Q: The target is the bacterial pyruvate synthase subunit PorC: MAKVLEIRWHARGGQGAKTAALMLAESVAEMGKYVQGFPEYGPERMGAPIQAFNRISDEPIYIHSNVVNPDIVMVLDPTLIGKANITDGVPEDGIYIINTTKTPAEVRKMLGVKGGKIYTVDANQISLETIGRPIPNTPMMGAFIKATGIIPFDEFMACMREQLAKKFKSKPEVIEGNLKAIERAYQEVKGE

The starting minibinder is: DEEVLEIASAIMRFLEGDDDFVELVLDRFKYVPFFLDAHKTDDGDLEFTLTIGNQIYIFRIKVR

Folding the sequences together gives this model.
């Protein structure tokens, strides 16, 4: 029976976590995987933390429910560490990939977890220097590929170029800035 | 119903490259659950299945 990799994104409204989950689903599916992307459903207040999810498998996915035991947690907003329960349901060997200026060791202390792997990258600064805006969702996908190795980076980048070209048809400099953001996050993410 | 159609339209626009609208629509209709499933067909195209309640929408995007 094929293993289904489950991912939970944590962000605040407007930080692109829902869009990132949909973009990841599109790009990874192009590489021949079965992928889901969907936002969290349920009570939500304006300005509150939000969640989004992915499932990835080599076989068709028949599960249509929220992710409760994510293998991978993506945190786009570091202020959520104390305010969102980002460790909920994560197994001992889970992976955390967090947008922050802090080191993995500092984040491990903040989370209070003993196992698993913690990756950090300053995706806001990378995005500012490449795209001109502090939009972390795009570079965080590069950190995701580095941390998980789920698909080859060069193939992921080719897929991302195609998706970005659809979005930014008349703006090649914006396409290249976004691709550079992904590449820098891939190269700069720090693991423990 | 109107909420389902707006979500389906926003997802279709996202798949066509217009993702600015999708975040707004999903934030507006946050109590309407959906799942976007994606895979590559034998022909090399991407097939997306959008499940919203008991409605199913299938989009096929050709890969050039």
């Amino acid at each position: 029976m094929a293993k289904v990799l489950e991912i939970r994104w944590h962000a605040r409204g407007g930080q692109g976590a829902k869009t990132a989950a949909l973009m990841l689903a599109e790009s990874v599916a192009e590489m021949g995987k079965y992928v889901q992307g969907f936002p969290e459903y349920g009570p939500e207040r304006m300005g509150a933390p939000i969640q989004a999810f992915n499932r990835i498998s080599d076989e068709p996915i028949y599960i249509h429910s929220n992710v409760v035991n994510p293998d991978i947690v993506m945190v786009l907003d570091p202020t959520l560490i104390g305010k969102a329960n980002i460790t909920d349901g994560v197994p001992e060997d889970g992976i955390y990939i967090i947008n922050t200026t802090k080191t993995p060791a500092e984040v491990r202390k903040m989370l209070g977890v003993k196992g698993g792997k913690i990756y950090t990258v300053d995706a806001n600064q990378i995005s500012l220097e490449t795209i001109g805006r502090p939009i972390p969702n795009t570079p965080m996908m590069g950190a995701f590929i580095k941390a998980t190795g789920i698909i080859p980076f060069d193939e992921f980048m080719a897929c991302m170029r195609e998706q970005l070209a659809k979005k930014f048809k008349s703006k090649p400099e914006v396409i290249e800035g976004n691709l550079k953001a992904i590449e820098r996050a891939y190269q700069e993410v720090k693991g423990e | 119903d109107e909420e389902v159609l707006e979500i389906a339209s926003a997802i279709m626009r996202f798949l066509e490259g217009d993702d600015d609208f999708v975040e707004l629509v999903l934030d507006r209709f946050k109590y309407v659950p959906f799942f976007l499933d994606a895979h590559k067909t034998d022909d090399g195209d991407l097939e997306f299945t959008l499940t919203i309640g008991n409605q199913i929408y299938i989009f096929r995007i050709k890969v050039r």

Where do they meet?

A: Every structure and outcome here is a computed prediction, with nothing measured in an assay. The binder's first strand pairs with a target strand, through backbone hydrogen bonds from L36 to target G37 and from A38 to target V35. In the binder's first helix, F14 rests on target L22 and M23, while its second helix meets target K18 and T19. Each step is compared with the incumbent, the best design so far.

Q: With L36S, D37K and L46R in the binder, is binding stronger or weaker?

A: Much weaker, by prediction. In the starting design, L36 covers target L22, D37 hydrogen-bonds to target Q36 and H64, and L46, on the second strand, lies against target A29 and E30. The variant cannot be placed reliably. Losing two nonpolar side chains may contribute, but no single substitution can be blamed.

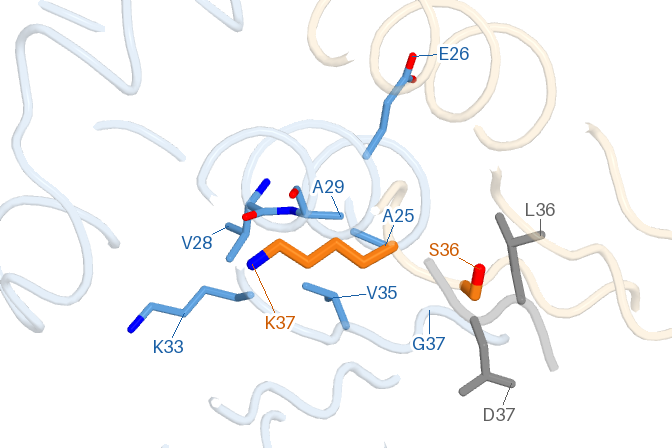
D37K and L36S are laid onto the earlier pose near target A25, V35 and G37, with old side chains gray, new ones orange and target residues blue. Throughout, dashed lines are the polar contacts of just the one model drawn; some don't hold up in repeat predictions, and the text doesn't count them.

Q: How do K30Q, P33Y and A38W affect affinity?

A: Predicted affinity falls sharply. In the binder's loop, Q30 loses the lysine's hydrogen bond to the backbone of target E44, while Y33 meets target Y41 as proline does. W38 keeps the strand pairing and reaches target A25, E26 and A29, but other contacts vanish, including L36 with target L22. Tryptophan may be bulky enough to prop the surfaces apart.

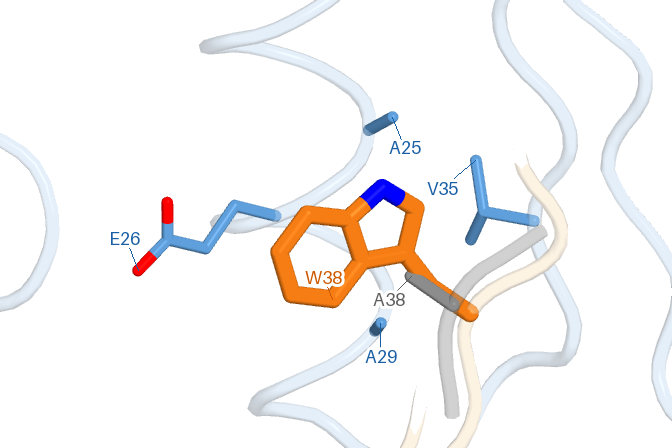
A38W is shown with target A25, E26, A29 and V35.

Q: Do H39R and L46V improve or worsen binding?

A: Neither; the prediction looks neutral, and the starting design stays. R39 lies against target Y34 just as histidine does. The shorter V46 keeps target E30 but no longer reaches A29, apparently at little cost.

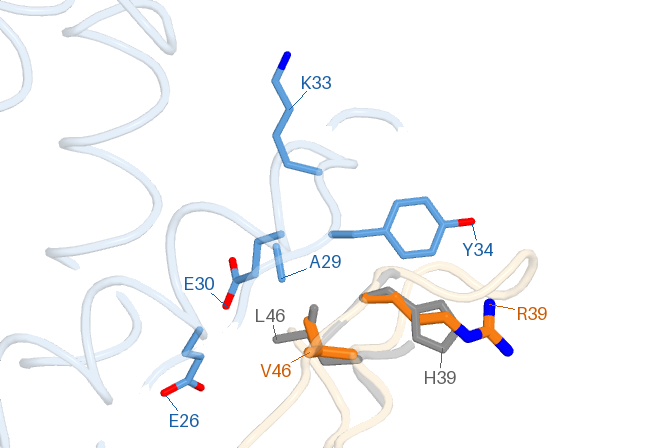
L46V and H39R appear beside target A29, E30 and Y34.

Q: Does affinity improve with G17D, F35W and V63K?

A: No, computed affinity drops steeply, and no dependable pose emerges. Beforehand, the strand residue F35 sits against target F38, H64 and S65, while the binder's loop residues G17 and V63 only graze the target. A larger ring might crowd the strand, or the loop might need glycine's flexibility; this step cannot separate the two.

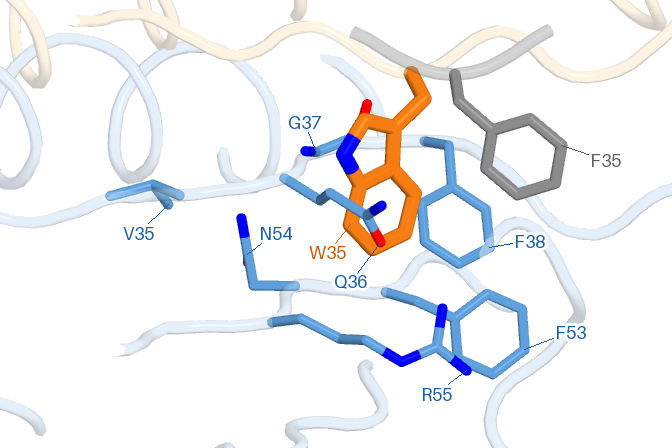
F35W is overlaid on the earlier pose near target Q36, G37 and F38.

Q: Stronger or weaker with D20S, F35M and K40R?

A: Stronger in the prediction, so all three carry forward. M35 keeps target F38 and H64, gives up S65, and adds Q36 and Y41. Its flexible chain may follow this surface better than a rigid ring. Binder position 20 has no stable contact before or after, and R40 preserves the hydrogen bond to the backbone of target E30. The gain belongs to the trio, and comes despite lost polar contacts, including the salt bridge from D27 to target K18.

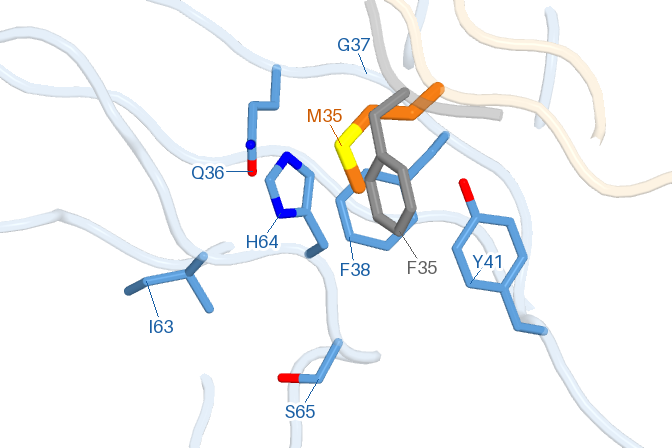
F35M is shown among target Q36, F38, Y41 and H64.

Q: What is the effect of L15F and A38V on affinity?

A: Predicted affinity increases, making this the incumbent. In the first helix, L15 touches target E26; F15 also reaches target L22 and makes a backbone hydrogen bond to target K166. V38 retains the strand pairing and adds contact with target A29. Both plausibly bury more nonpolar surface against the target helix, though their separate shares are unknown.

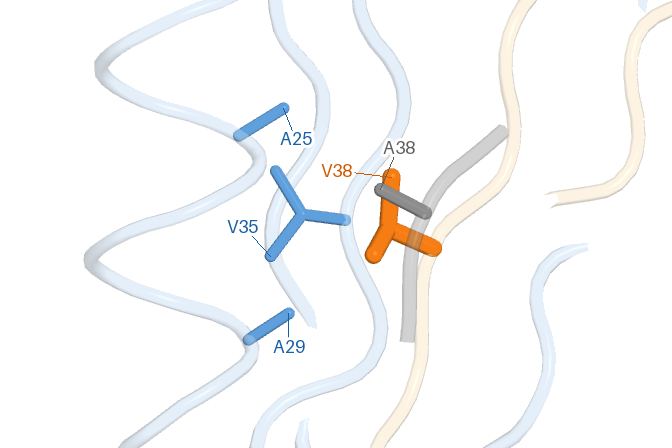
A38V is shown with target A25, A29 and V35.

Q: Do F34Y and R64L help or hurt binding?

A: They are predicted to hurt it greatly. F34, on the first strand, touches target L22 and P39. Y34 keeps P39 and gains a backbone hydrogen bond to target Y41, but leaves L22. At the binder's end, R64 only brushes target E162, and leucine finds no lasting partner. F15 also loses its bond to target K166. The added hydroxyl may suit this nonpolar patch poorly, but R64L could matter too.

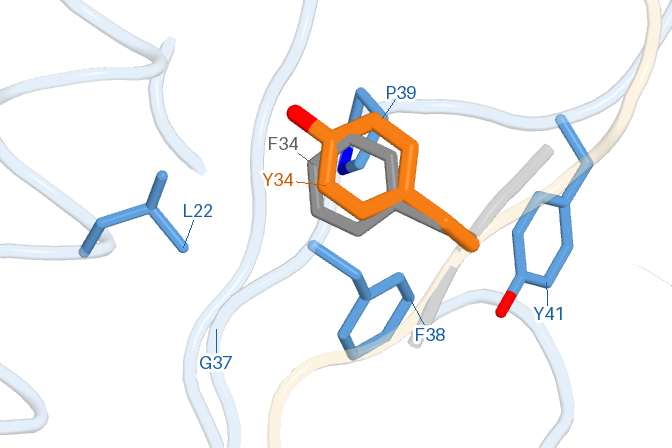
F34Y appears with target L22, P39 and Y41.

Q: Do F14E and M35L raise affinity?

A: No, modelled affinity drops. F14 nestles among target T19, L22, M23 and K167, whereas glutamate holds none of them, and neighboring F15 loses its contacts too. L35 touches target Q36, F38 and H64, like the incumbent's methionine. The likelier cause is therefore a charge replacing a ring on a largely hydrophobic patch.

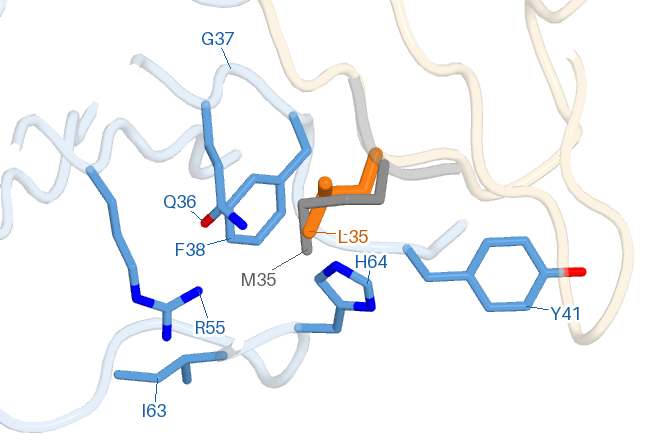
M35L is shown beside target Q36, F38 and H64.

Q: Which word fits binding with F34W, D37N and V63I: stronger or weaker?

A: Neither; it is predicted to be about equal, and the incumbent stays. W34 keeps target L22 and P39, adding F38 and a backbone hydrogen bond to Y41, but binder L36 loses target L22. N37 still hydrogen-bonds to target Q36, suggesting that this contact needs no negative charge. I63 touches target E30 as valine does.

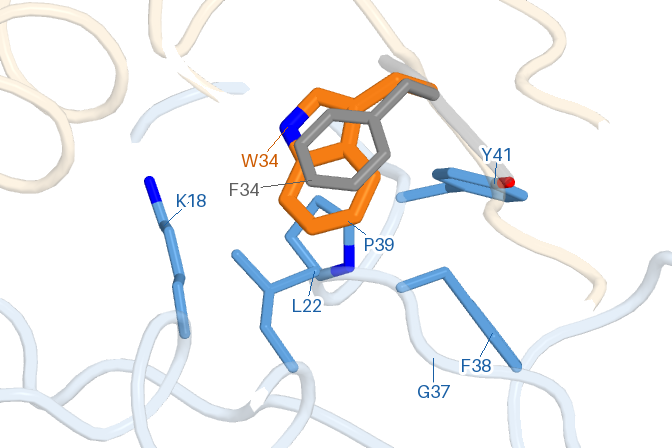
F34W is shown with target L22, F38, P39 and Y41.

Q: Evaluate the effect of F34W with H39R.

A: There is no discernible effect on predicted affinity. R39 maintains the contact with target Y34. W34 again adds target F38 while L36 lets go of target L22, so the larger ring may simply trade one contact for another.

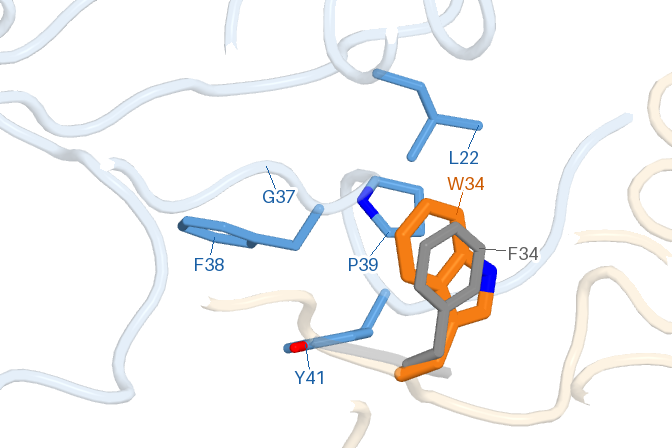
F34W appears near target L22, F38 and P39.

Q: Is binding improved or worsened by L36I and R40E?

A: Greatly worsened, the prediction says. The binder shifts, and neither new residue holds the target. Gone are L36's contact with target L22, its backbone bond to target G37, and R40's hold on target E30. Isoleucine branches closer to the backbone and may fit poorly, while glutamate could be repelled by target E30.

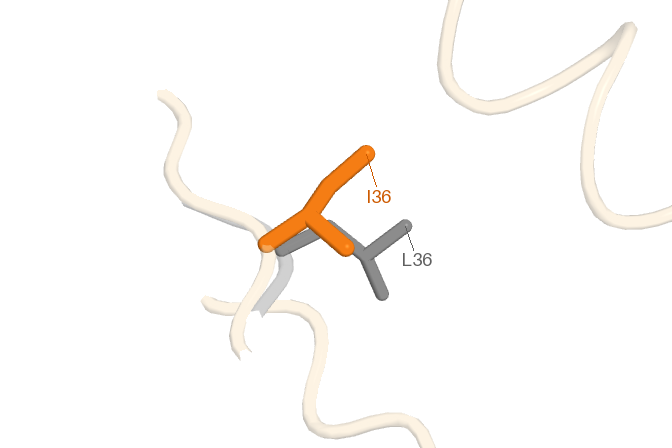
L36I is shown with the old binder laid onto the new pose and no target residue near enough to draw.

Q: Is affinity any higher with Y31D and F34W?

A: No, computed affinity is steady. In the binder's loop, Y31 leans on target P43 and E44 and hydrogen-bonds to the latter's backbone; aspartate scarcely reaches either. W34 adds target F38. Either those loop contacts matter little or the tryptophan offsets their loss.

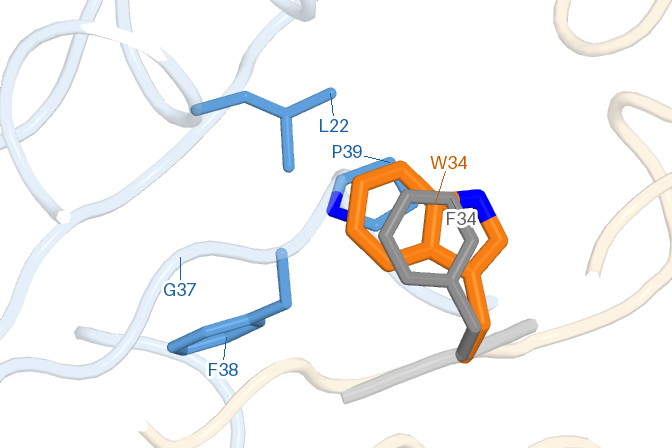
F34W is drawn beside target L22, G37, F38 and P39.

Q: Stronger or weaker with F34G and V38I?

A: Far weaker, as modelled. Glycine has no side chain to cover target L22 and P39. I38 keeps the strand pairing and extends from target A29 to A25 and E26, yet binder F14 comes away from target T19, L22 and M23. Removing the ring may loosen the whole hydrophobic cluster, though crowding by isoleucine is also possible.

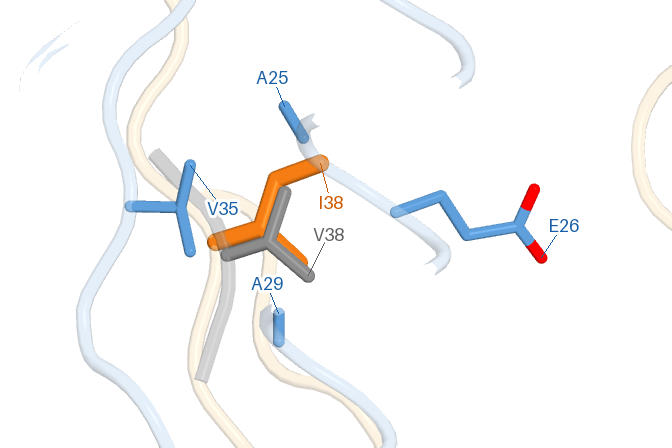
V38I is shown with target A25, E26, A29 and V35.

Q: What do F15M, F34D and V38A do to affinity?

A: Expected affinity decreases sharply, with no trustworthy pose to inspect. In the incumbent, F15 and F34 both touch target L22, and V38 touches target A29. Replacing both rings, one with a charge, while trimming the valine probably strips away too much nonpolar contact.

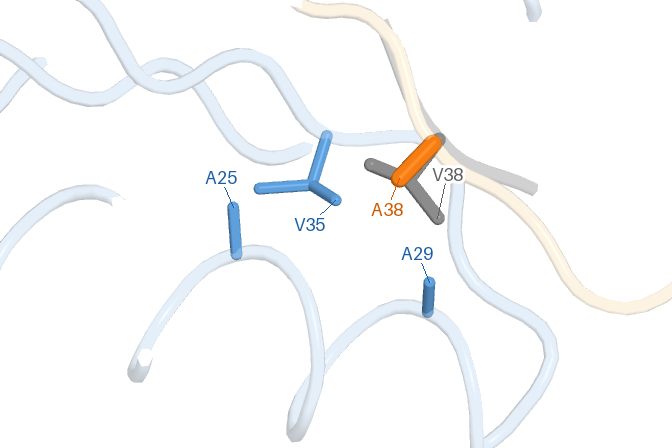
V38A appears with target A25, A29 and V35.

Q: Can you tell me whether E23Y and D37K improve or worsen binding?

A: They are predicted to worsen it severely, and the variant's placement is uncertain. E23, in the second helix, hydrogen-bonds to target T19 in the incumbent, as D37 does to target Q36. A bulky ring and a long, positive side chain may not reproduce those bonds. Both variants containing D37K fare badly, but neither isolates it.

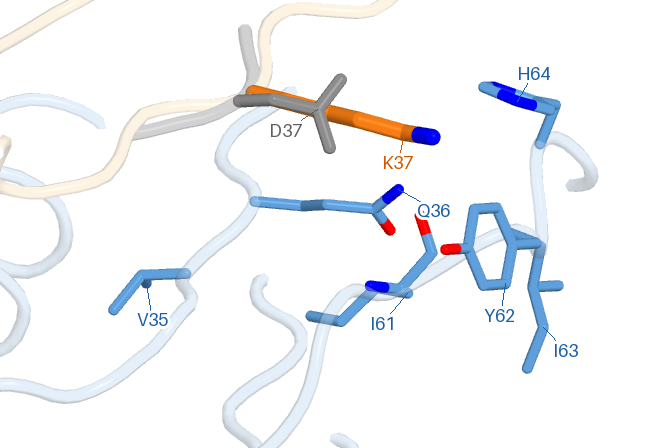
D37K is overlaid on the earlier pose near target Q36, I63 and H64.

Q: Does affinity improve with F15Y, F34W and H39K?

A: No, predicted affinity drops a long way. Y15 keeps the backbone bond to target K166 but loses target L22 and E26. W34 and K39 retain their predecessors' partners. Since F34W is tolerated elsewhere, suspicion falls on the hydroxyl of Y15, which would be costly to bury, though K39 is not cleared.

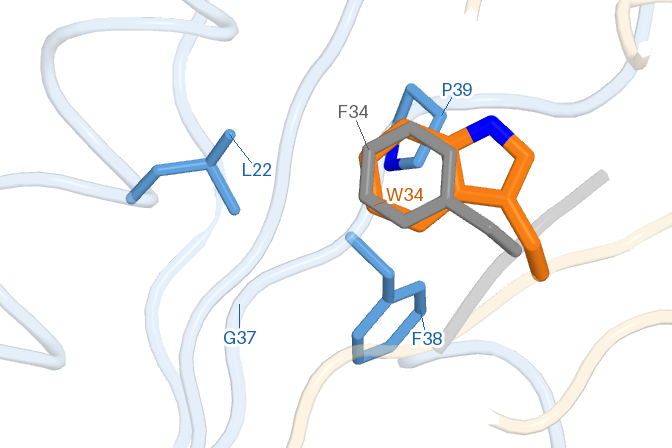
F34W is shown near target L22 and P39.

Q: And with F34W, H39R and V63I, stronger or weaker?

A: Neither; predicted binding is about equal. W34 adds target F38, R39 stays on target Y34, and I63 stays on target E30. V38 also gains target A25, but the extra contacts bring no clear advantage, so the incumbent remains.

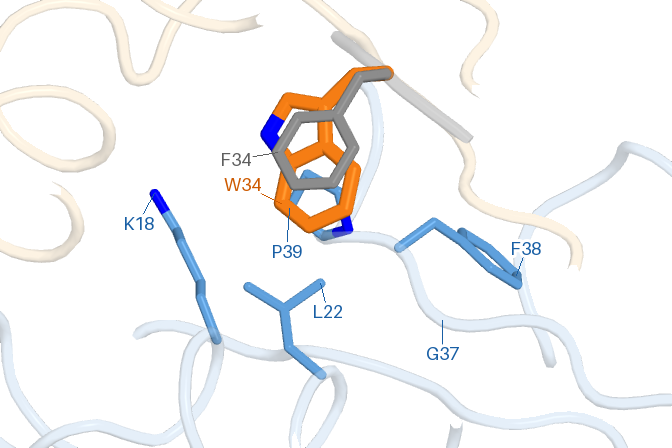
F34W appears among target K18, L22, F38 and P39.

Q: Which design comes out best overall?

A: The one carrying L15F, D20S, F35M, A38V and K40R, which has a confidently modelled interface and is predicted to bind better than the start: DEEVLEIASAIMRFFEGDDSFVELVLDRFKYVPFMLDVHRTDDGDLEFTLTIGNQIYIFRIKVR

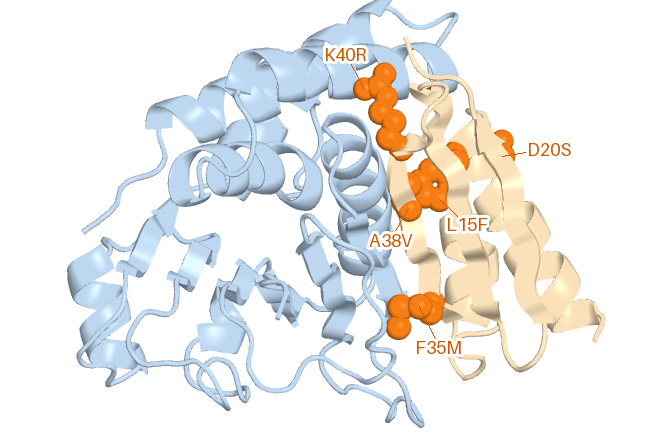
The whole final complex shows the target in pale blue and the binder in pale orange, with side chains that differ from the start as orange spheres.

Q: What does this target want from a binder?

A: The predictions favor a strand paired with target V35 and G37, beside a hydrophobic cluster of binder F14, F15, F34 and L36 around target L22. Along that strand, they favor phenylalanine or tryptophan at 34, flexible methionine at 35, leucine at 36, a short hydrogen-bonding side chain at 37, compact valine at 38, and a positive residue at 40 near target E30. The best design also keeps E23 bonded to target T19. Binder positions 31, 39, 46 and 63 tolerate some change.

The predictions disfavor charges or hydroxyls in the cluster, glycine at 34, lysine at 37, much more bulk at 38 and an acid at 40. Because the substitutions come in groups, each single-position preference remains an inference.